The starting design was a 77-residue minibinder that laid its first and third helices against uS8, a protein of the small ribosomal subunit, here from teleost fish. Every structure and every effect on binding described here was computed, not measured.

Target sequence: MVRMNVLADALKSINNAEKRGKRQVLIRPCSKVIVRFLTVMMKHGYIGEFEIIDDHRAGKIVVNLTGRLNKCGVISPRFDLQLKDLEKWQNNLLPSRQFGYIVLTTSAGIMDHEEARRKHTGGKILGFFF

Starting binder: DDEDKMFIRFIVLVIQILKVMSQLEDGRNSRRKRRELRRLERQFKRAFRELERRLPGTREFRHLRRVYRRIMRMIRQ

Co-folded model of the target and the binder:
Amino acid sequence: MVRMNVLADALKSINNAEKRGKRQVLIRPCSKVIVRFLTVMMKHGYIGEFEIIDDHRAGKIVVNLTGRLNKCGVISPRFDLQLKDLEKWQNNLLPSRQFGYIVLTTSAGIMDHEEARRKHTGGKILGFFF
Amino acid sequence: DDEDKMFIRFIVLVIQILKVMSQLEDGRNSRRKRRELRRLERQFKRAFRELERRLPGTREFRHLRRVYRRIMRMIRQ
Repeated sequence: MVRMNVLADALKSINNAEKRGKRQVLIRPCSKVIVRFLTVMMKHGYIGEFEIIDDHRAGKIVVNLTGRLNKCGVISPRFDLQLKDLEKWQNNLLPSRQFGYIVLTTSAGIMDHEEARRKHTGGKILGFFF
Repeated sequence: DDEDKMFIRFIVLVIQILKVMSQLEDGRNSRRKRRELRRLERQFKRAFRELERRLPGTREFRHLRRVYRRIMRMIRQ
């Protein structure tokens, strides 16, 4: 899928900027999938706020970096995850400064594994961050 | 890019191991699932050793080493 390459490229840019100690990174193009993924990361404090810039083309996103993010990425091929799989992930990895977060595509939208568990839904894994 | 692929492979193996372990709790097809878990464990060890060889001392690797130790402990219980 060509659309997954766009998300993967965006997350790679973020990884590279974090490694270099940069405080900001520019993402192009802007897409709804990228924005939703970044929203989940921001919600948990792994990145700062981001701003969407209308450049009358495909758009741009300026992301503020906090230095907390170790790695983010897209997982392909996608896996179906059932609720019990999400519970096992959370229950076994949280006490040891767990892996971080799995981001899922669900019928209710893109969300992290904690939100999916609270909503009692499974989905397909989209990516991760930690 | 090769670095990213190594991290992604490690993460995929964690997910697959947790799914198989969840399936083993159901009690169905236990012999087949135990065989699959052993296969995944071998792949997981190889993936970790490659990360350790290529990227020792990185922040990312130190985090993944903690995850690796946790998962291996779970498998051996």

Helix 1 set a stripe of hydrophobic side chains against the target's Phe79, Trp89, Phe99, Ile125 and Phe128. Acidic residues at either end of the stripe paired with target lysines, and the binder's Lys19 paired with the target's Asp85. Helix 3 lay alongside, over the target's Asn70, Phe99 and Phe130. Each candidate mutated the binder and was compared with the baseline, the best design up to that point.

The first candidate combined Met6→Leu and Ile8→Thr. Met6 had no consistent partner, while Ile8 rested on the target's Phe128. Predicted affinity was essentially maintained, and the baseline stayed. Leu6 found no partner either, and Thr8 only grazed the target's Val74, Ile75 and Phe128, suggesting that close packing at position 8 was dispensable.

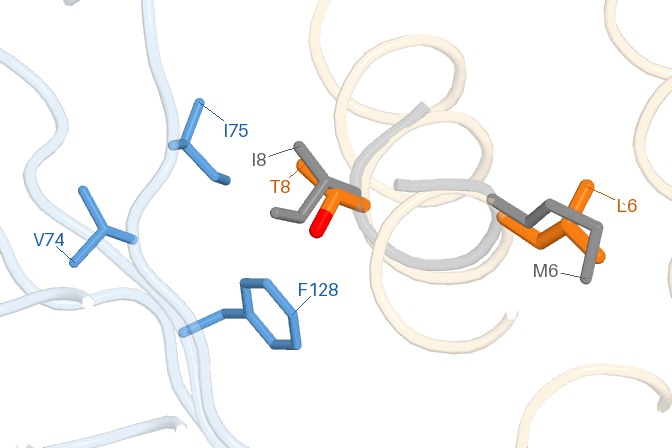
Ile8→Thr and Met6→Leu with the target's Val74, Ile75 and Phe128; in close-ups, old side chains are gray, new ones orange and target residues blue. In every panel, a dashed line is a polar contact in that particular model; the text counts only contacts that most of the models share.

Next came Val12→Thr and Met21→Phe. Val12 sat against the target's Ile75 and Phe79, and Met21 just brushed its Lys88. The pair strengthened predicted binding and became the baseline. Thr12 kept only Phe79, but Phe21 settled against Lys88, and the binder's Ile15 gained the target's Phe79 and Leu81. An aromatic ring suits a lysine's long hydrocarbon stem, although either mutation could have supplied the gain.

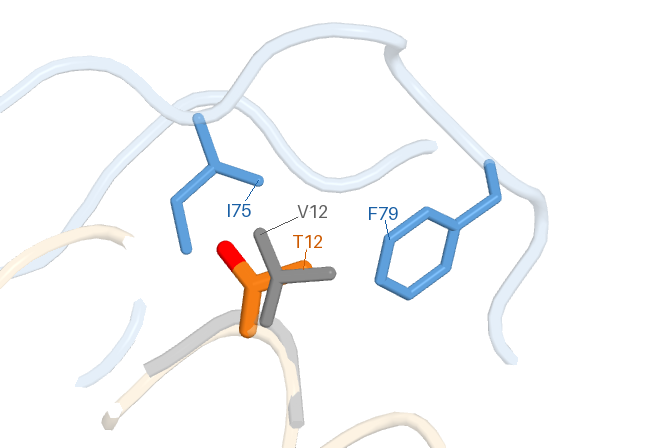
Val12→Thr with the target's Ile75 and Phe79.

Glu3→Asp shortened a residue that formed salt bridges with the target's Lys19 and Lys71, while Leu18→Phe enlarged one touching its Lys88, Trp89 and Leu93. The computed outcome was negative for binding. Asp3 lost Lys71, and Phe18 exchanged Leu93 for the target's Asn92. Shorter reach, extra bulk or both may have been responsible.

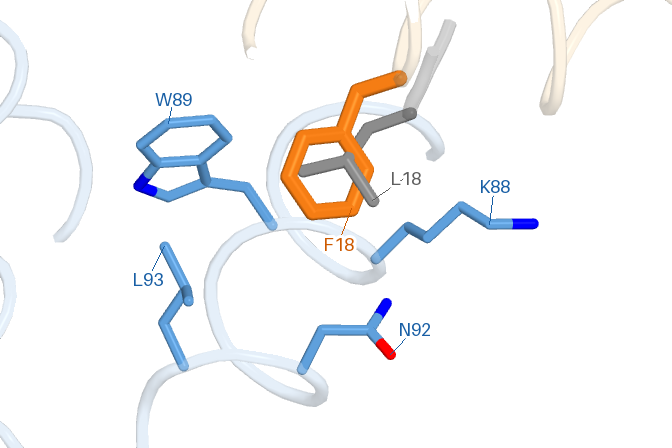
Leu18→Phe with the target's Lys88, Trp89, Asn92 and Leu93.

Leu18→Ile revisited that site, together with Glu60→Lys beside the target's Asn70 and Ile71→Ala against its Leu93. The trio was predicted to be detrimental. Ile18 traded the target's Lys88 for Asp85, Lys60 still touched Asn70, and Ala71 hardly reached Leu93. The binder's Ile15 also lost the target's Leu81 and Trp89, so looser hydrophobic packing was a plausible cause.

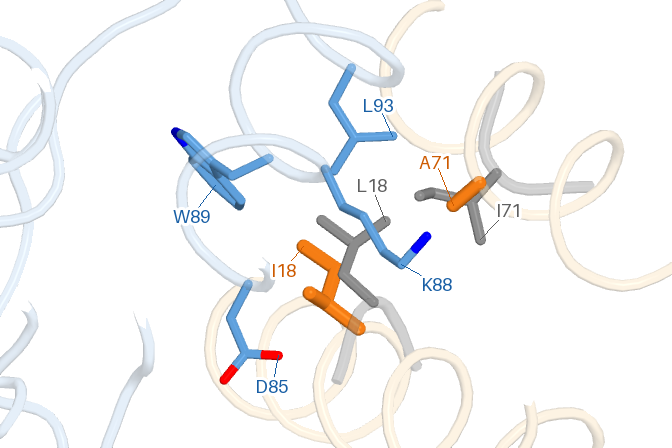
Leu18→Ile and Ile71→Ala with the target's Asp85, Lys88, Trp89 and Leu93.

Asp4→Gln and Ile15→Ser altered a salt-bridge partner of the target's Lys71 and a residue nestled among its Phe79, Leu81, Trp89 and Ile125. They were predicted to reduce affinity sharply, and the binder could not be placed reliably. A small, polar serine would probably leave that greasy pocket unfilled, and the lost charge may have added to the cost.

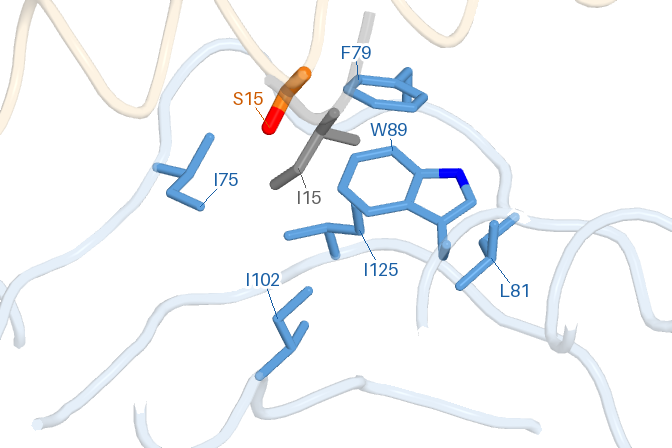
Ile15→Ser with the target's Phe79, Leu81, Trp89 and Ile125.

The next candidate carried Asp1→Asn and Phe21→Trp, at residues that formed a salt bridge with the target's Lys12 and leaned on its Lys88, respectively. Modelled binding got worse. Asn1 only skimmed the target's Lys12 and Asn16. Trp21 kept Lys88, but the neighbouring Ser22 lost its hold on the target's Lys84. Either the missing charge or the larger ring could explain the decline.

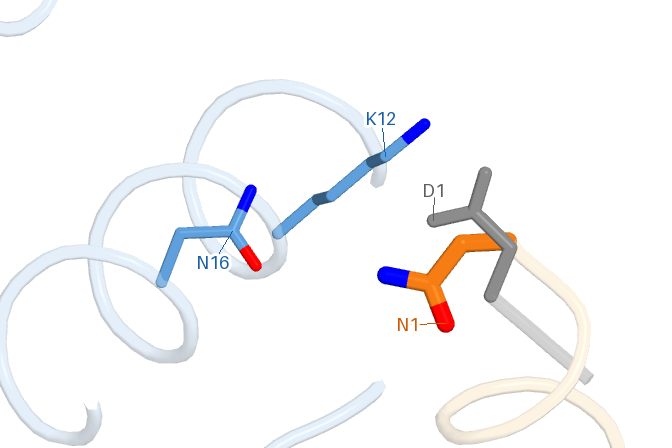
Asp1→Asn with the target's Lys12 and Asn16.

Leu18→His was paired with Arg59→Lys. The leucine lay against the target's Lys88, Trp89 and Leu93, while the arginine lightly touched its Gly67 and Asn70. Predicted affinity fell steeply, leaving no trustworthy pose. Histidine's rigid ring may have fitted poorly beside Trp89, but there were no contacts from which to separate the two mutations.

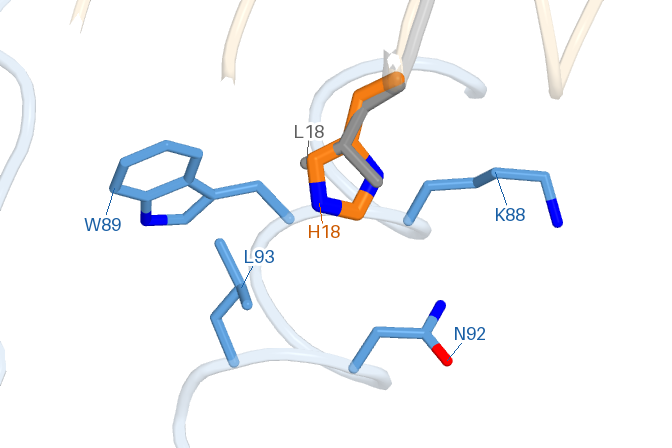
Leu18→His, laid onto the baseline's pose, with the target's Lys88, Trp89, Asn92 and Leu93.

Asp1→Gly, Leu64→Tyr and Arg66→Phe came together. Asp1 paired with the target's Lys12, Leu64 rested on its Phe130, and Arg66 had no regular partner. The set greatly weakened predicted binding, and the binder's position became uncertain. Tyrosine may have been too large for the space beside Phe130, though a salt bridge was removed too.

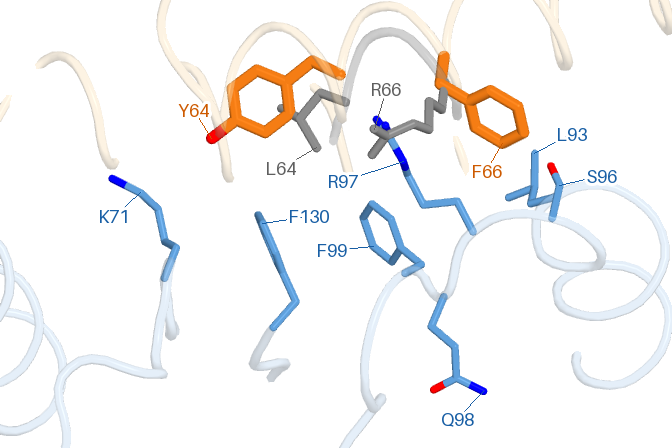
Arg66→Phe and Leu64→Tyr with the target's Arg97, Gln98, Phe99 and Phe130.

Ile11→Thr and Ile71→Val trimmed two isoleucines, the first against the target's Phe99 and Phe128, the second against its Leu93. Relative to the baseline, the computed effect was unfavorable. Both replacements kept those partners, although the binder's Ser22 slipped off the target's Lys84. The contacts explained little, but smaller side chains presumably buried less hydrophobic surface.

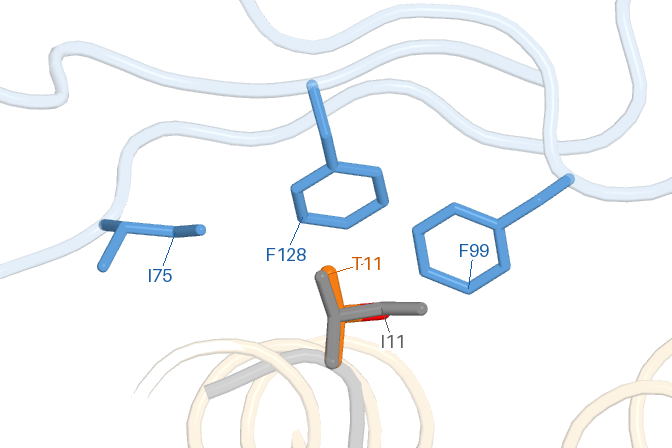
Ile11→Thr with the target's Ile75, Phe99 and Phe128.

Lys19→Phe and Glu25→Gln each removed a charge. The binder's Lys19 hydrogen-bonded to the backbone of the target's Asp80 and paired with its Asp85, while Glu25 paired with its Lys88. The combination was predicted to be highly detrimental. Phe19 made only glancing contact with the target's Asp80 and Trp89, and Gln25 had no lasting partner. The binder's Asp26 picked up Lys88, apparently too little to replace the lost polar bonds.

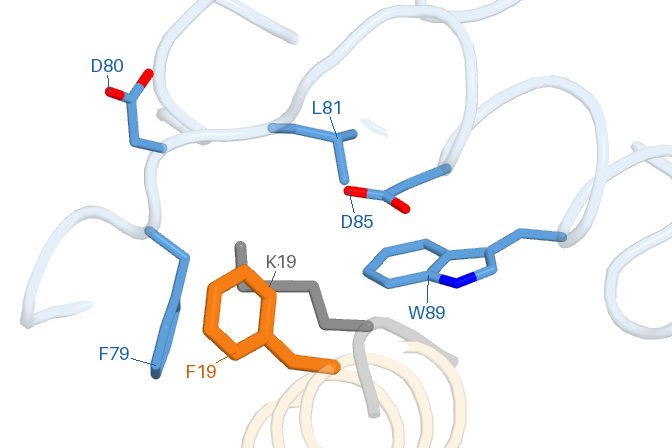
Lys19→Phe with the target's Asp80, Asp85 and Trp89.

His63→Ile and Val67→Leu both fell on helix 3. His63 touched the target's Phe130 and hydrogen-bonded to its Gln98 backbone, while Val67 met its Leu93 and Phe99. The pair was predicted to enhance affinity and was carried forward. Ile63 gave up the hydrogen bond but reached both phenylalanines, and Leu67 kept valine's partners with a longer side chain. This aromatic patch seemed to reward greater hydrophobic coverage.

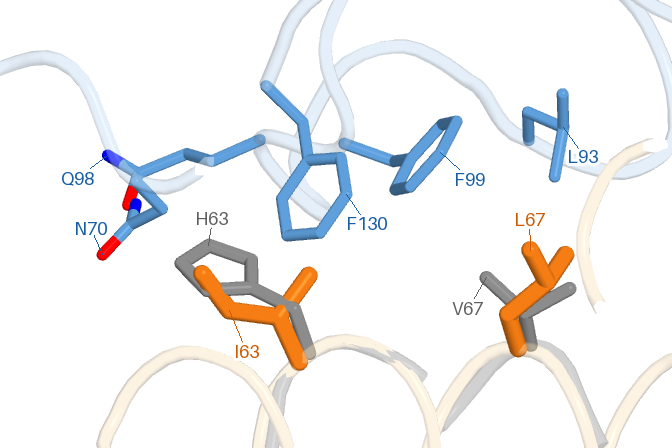
His63→Ile and Val67→Leu with the target's Leu93, Gln98, Phe99 and Phe130.

Lys19→Tyr and Ser22→Gln followed. The lysine engaged the target's Asp80, Leu81 and Asp85, and the serine sat by its Lys84 and Lys88, hydrogen-bonding to Asp85. Here modelled binding got worse. Gln22 made hydrogen bonds to the Asp85 backbone and the target's Trp89, but Tyr19 scarcely reached Asp80 or Trp89. As with phenylalanine, a ring appeared to be a poor substitute for lysine's flexible, charged tip.

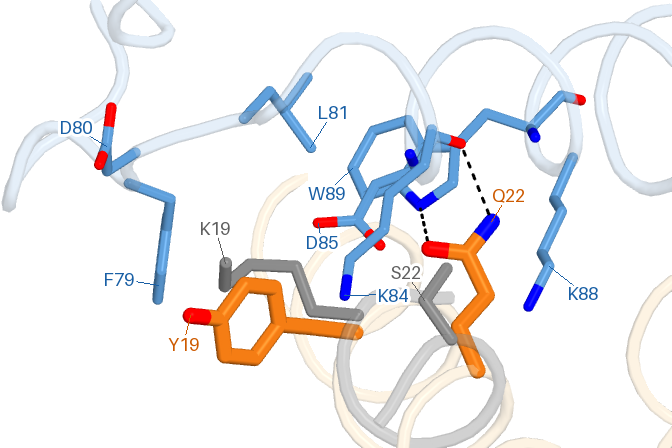
Ser22→Gln and Lys19→Tyr with the target's Asp80, Lys84, Asp85, Lys88 and Trp89.

Phe7→Tyr added a hydroxyl to a ring lying against the target's Lys71 and Phe130, and Ser22→Ile removed the one bonded to its Asp85. Predicted affinity decreased. Tyr7 kept Lys71 but lost Phe130, while Ile22 nestled against the target's Asp85, Lys88 and Trp89. The lost aromatic contact may have mattered, although neither mutation was tested alone.

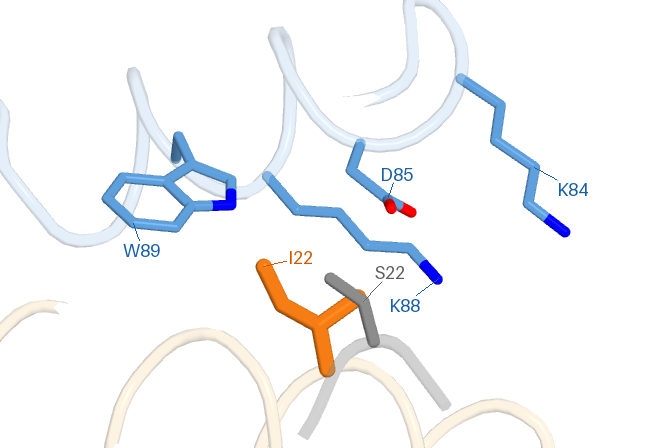
Ser22→Ile with the target's Lys84, Asp85, Lys88 and Trp89.

Phe7→His, Glu25→Lys and Ile63→Pro changed the same ring, a salt-bridge partner of the target's Lys88, and the isoleucine spanning its Phe99 and Phe130. Together they weakened predicted binding. His7 lost Phe130, Lys25 found no stable partner, and Pro63 lost Phe99. Any of these losses could have contributed, as could proline's tendency to disrupt a helix.

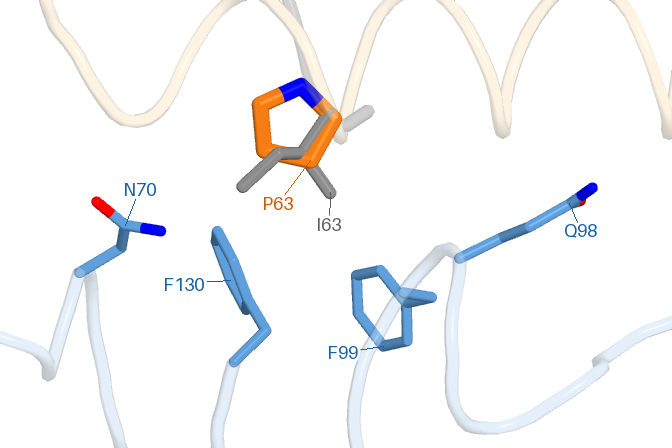
Ile63→Pro with the target's Asn70, Gln98, Phe99 and Phe130.

Phe21→Ile and Leu64→Gln replaced residues resting on the target's Lys88 and on its Phe99 and Phe130, respectively. The computed result was negative for binding. Ile21 still met Lys88, and Gln64 retained only Phe130. A polar amide probably suited that aromatic surface poorly, and isoleucine offered the lysine no flat face.

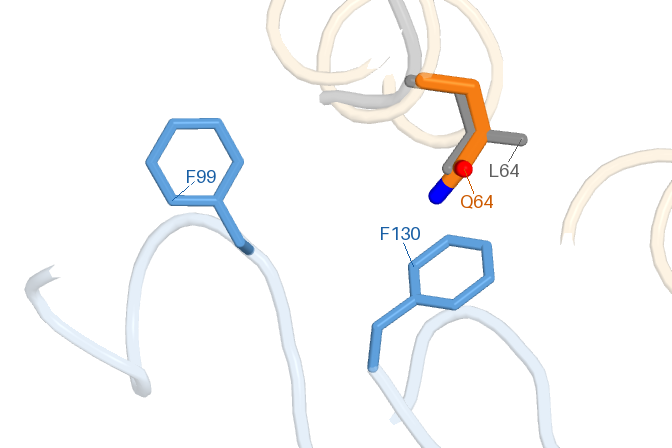
Leu64→Gln with the target's Phe99 and Phe130.

Gln23→Arg, Glu60→Ala and Leu64→Val were tried as a set. Gln23 had no persistent contact, Glu60 touched the target's Asn70 and Phe130, and Leu64 its Phe99 and Phe130. The set was predicted to be beneficial and became the baseline. Arg23 formed a salt bridge with the target's Asp85 and a hydrogen bond to its Gln82, despite lying against its like-charged Lys84. Ala60 and Val64 each touched only Phe130. The gain could have come from the new polar bonds, from compact nonpolar residues at Phe130, or both.

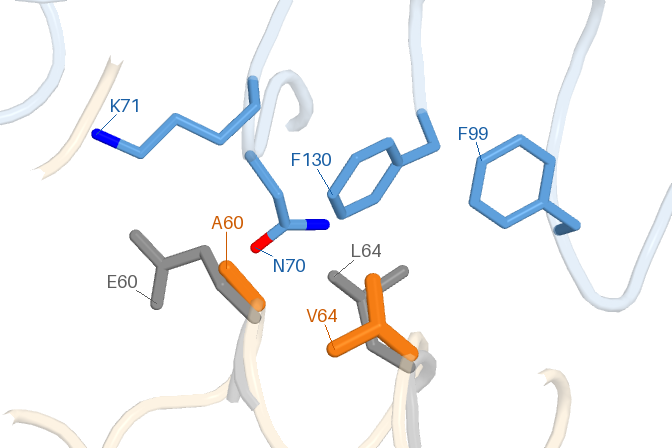
Glu60→Ala and Leu64→Val with the target's Asn70, Phe99 and Phe130.

Asp1→Asn returned, this time with Ala60→Asn. Asp1 now had only faint contact with the target's Lys12, and Ala60 sat on its Phe130. Affinity was predicted to drop sharply, and no dependable pose emerged. A larger, polar residue may have crowded Phe130, though Asp1→Asn had also appeared in an earlier unfavorable pair.

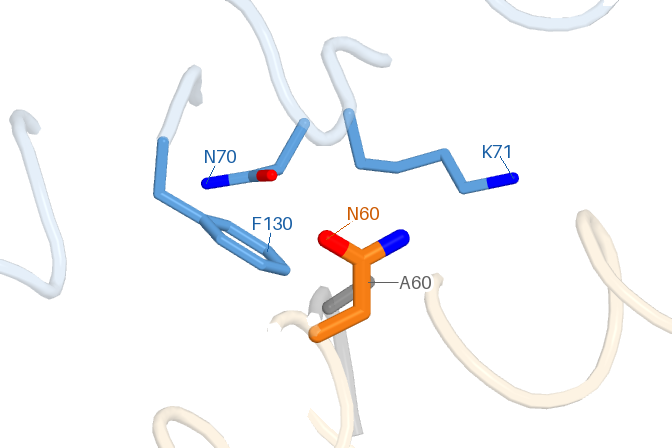
Ala60→Asn with the target's Asn70, Lys71 and Phe130.

Leu18→Gln was combined with Ser22→Ile. Leu18 lay on the target's Trp89, while Ser22 bonded to its Asp85 and touched its Lys88. Modelled binding stayed about where it was, and the baseline was kept. Gln18 reached the target's Trp89 and Leu93, and Ile22 covered Asp85, Lys88 and Trp89. Neither leucine nor serine seemed indispensable, perhaps because isoleucine restored hydrophobic cover over Trp89.

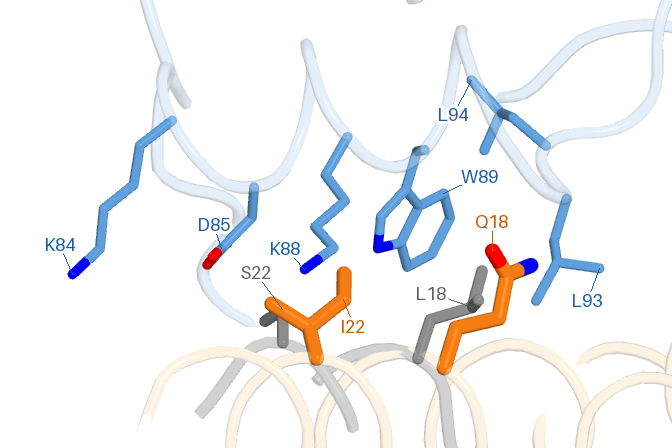
Leu18→Gln and Ser22→Ile with the target's Asp85, Lys88, Trp89 and Leu93.

Glu3→Leu and Phe7→Arg altered the acid bridging the target's Lys19 and Lys71 and the ring against its Lys71 and Phe130. Predicted affinity decreased drastically, with no credible placement of the binder. Removing a negative charge and adding a positive one beside those lysines probably turned attraction into repulsion.

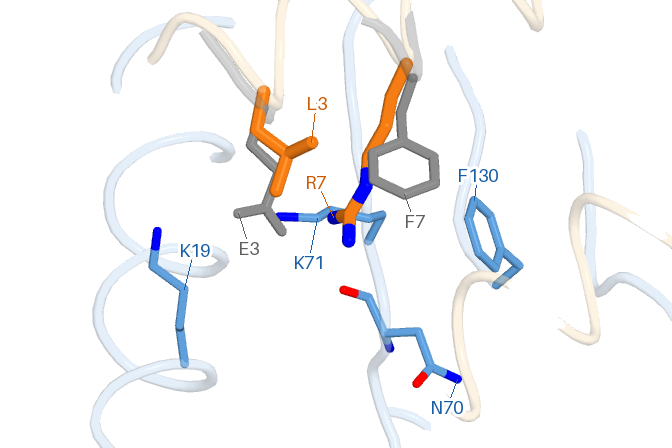
Phe7→Arg and Glu3→Leu, laid onto the baseline's pose, with the target's Lys19, Lys71 and Phe130.

The best design therefore carried Val12→Thr, Met21→Phe, Gln23→Arg, Glu60→Ala, His63→Ile, Leu64→Val and Val67→Leu. It was predicted to bind far better than the starting design, with a confidently modelled interface.

Final binder: DDEDKMFIRFITLVIQILKVFSRLEDGRNSRRKRRELRRLERQFKRAFRELERRLPGTRAFRIVRRLYRRIMRMIRQ

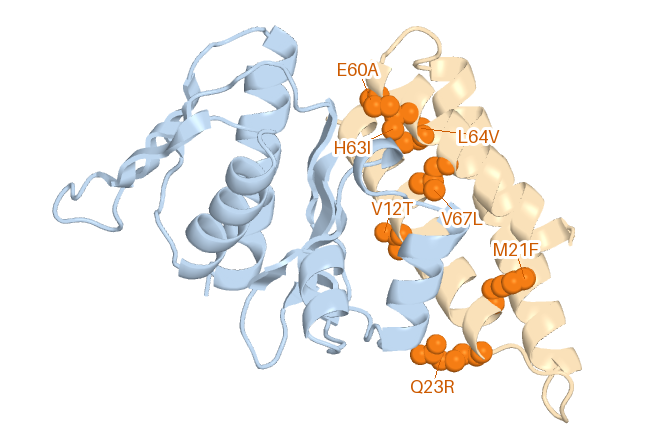
The final complex, with the target in pale blue, the binder in pale orange and side chains that differ from the start as orange spheres.

Because mutations came in groups, preferences at single positions remain inferences. The predictions favor a hydrophobic centre on the binder's helix 1: Phe7 against the target's Lys71 and Phe130, Ile11 against its Phe99 and Phe128, and Ile15 among its Phe79, Trp89 and Ile125. On helix 3 they favor aliphatic residues over the target's Phe99 and Phe130, small at binder positions 60 and 64 and larger at 63 and 67.

Around that centre, the predictions favor complementary charges. Acids at binder positions 3 and 4 suit the target's Lys12, Lys19 and Lys71, while the binder's Lys19 and Arg23 suit the target's stretch from Asp80 to Asp85. Phenylalanine at binder position 21 suits the target's Lys88. Binder positions 8, 18 and 22 accepted some substitutions, depending on the accompanying mutation. The predictions argue against stripping acids from the binder's N-terminal end or position 25, placing rings at 18 or 19, making 7, 11 or 15 more polar, and putting bulky or polar side chains at 60 or 64.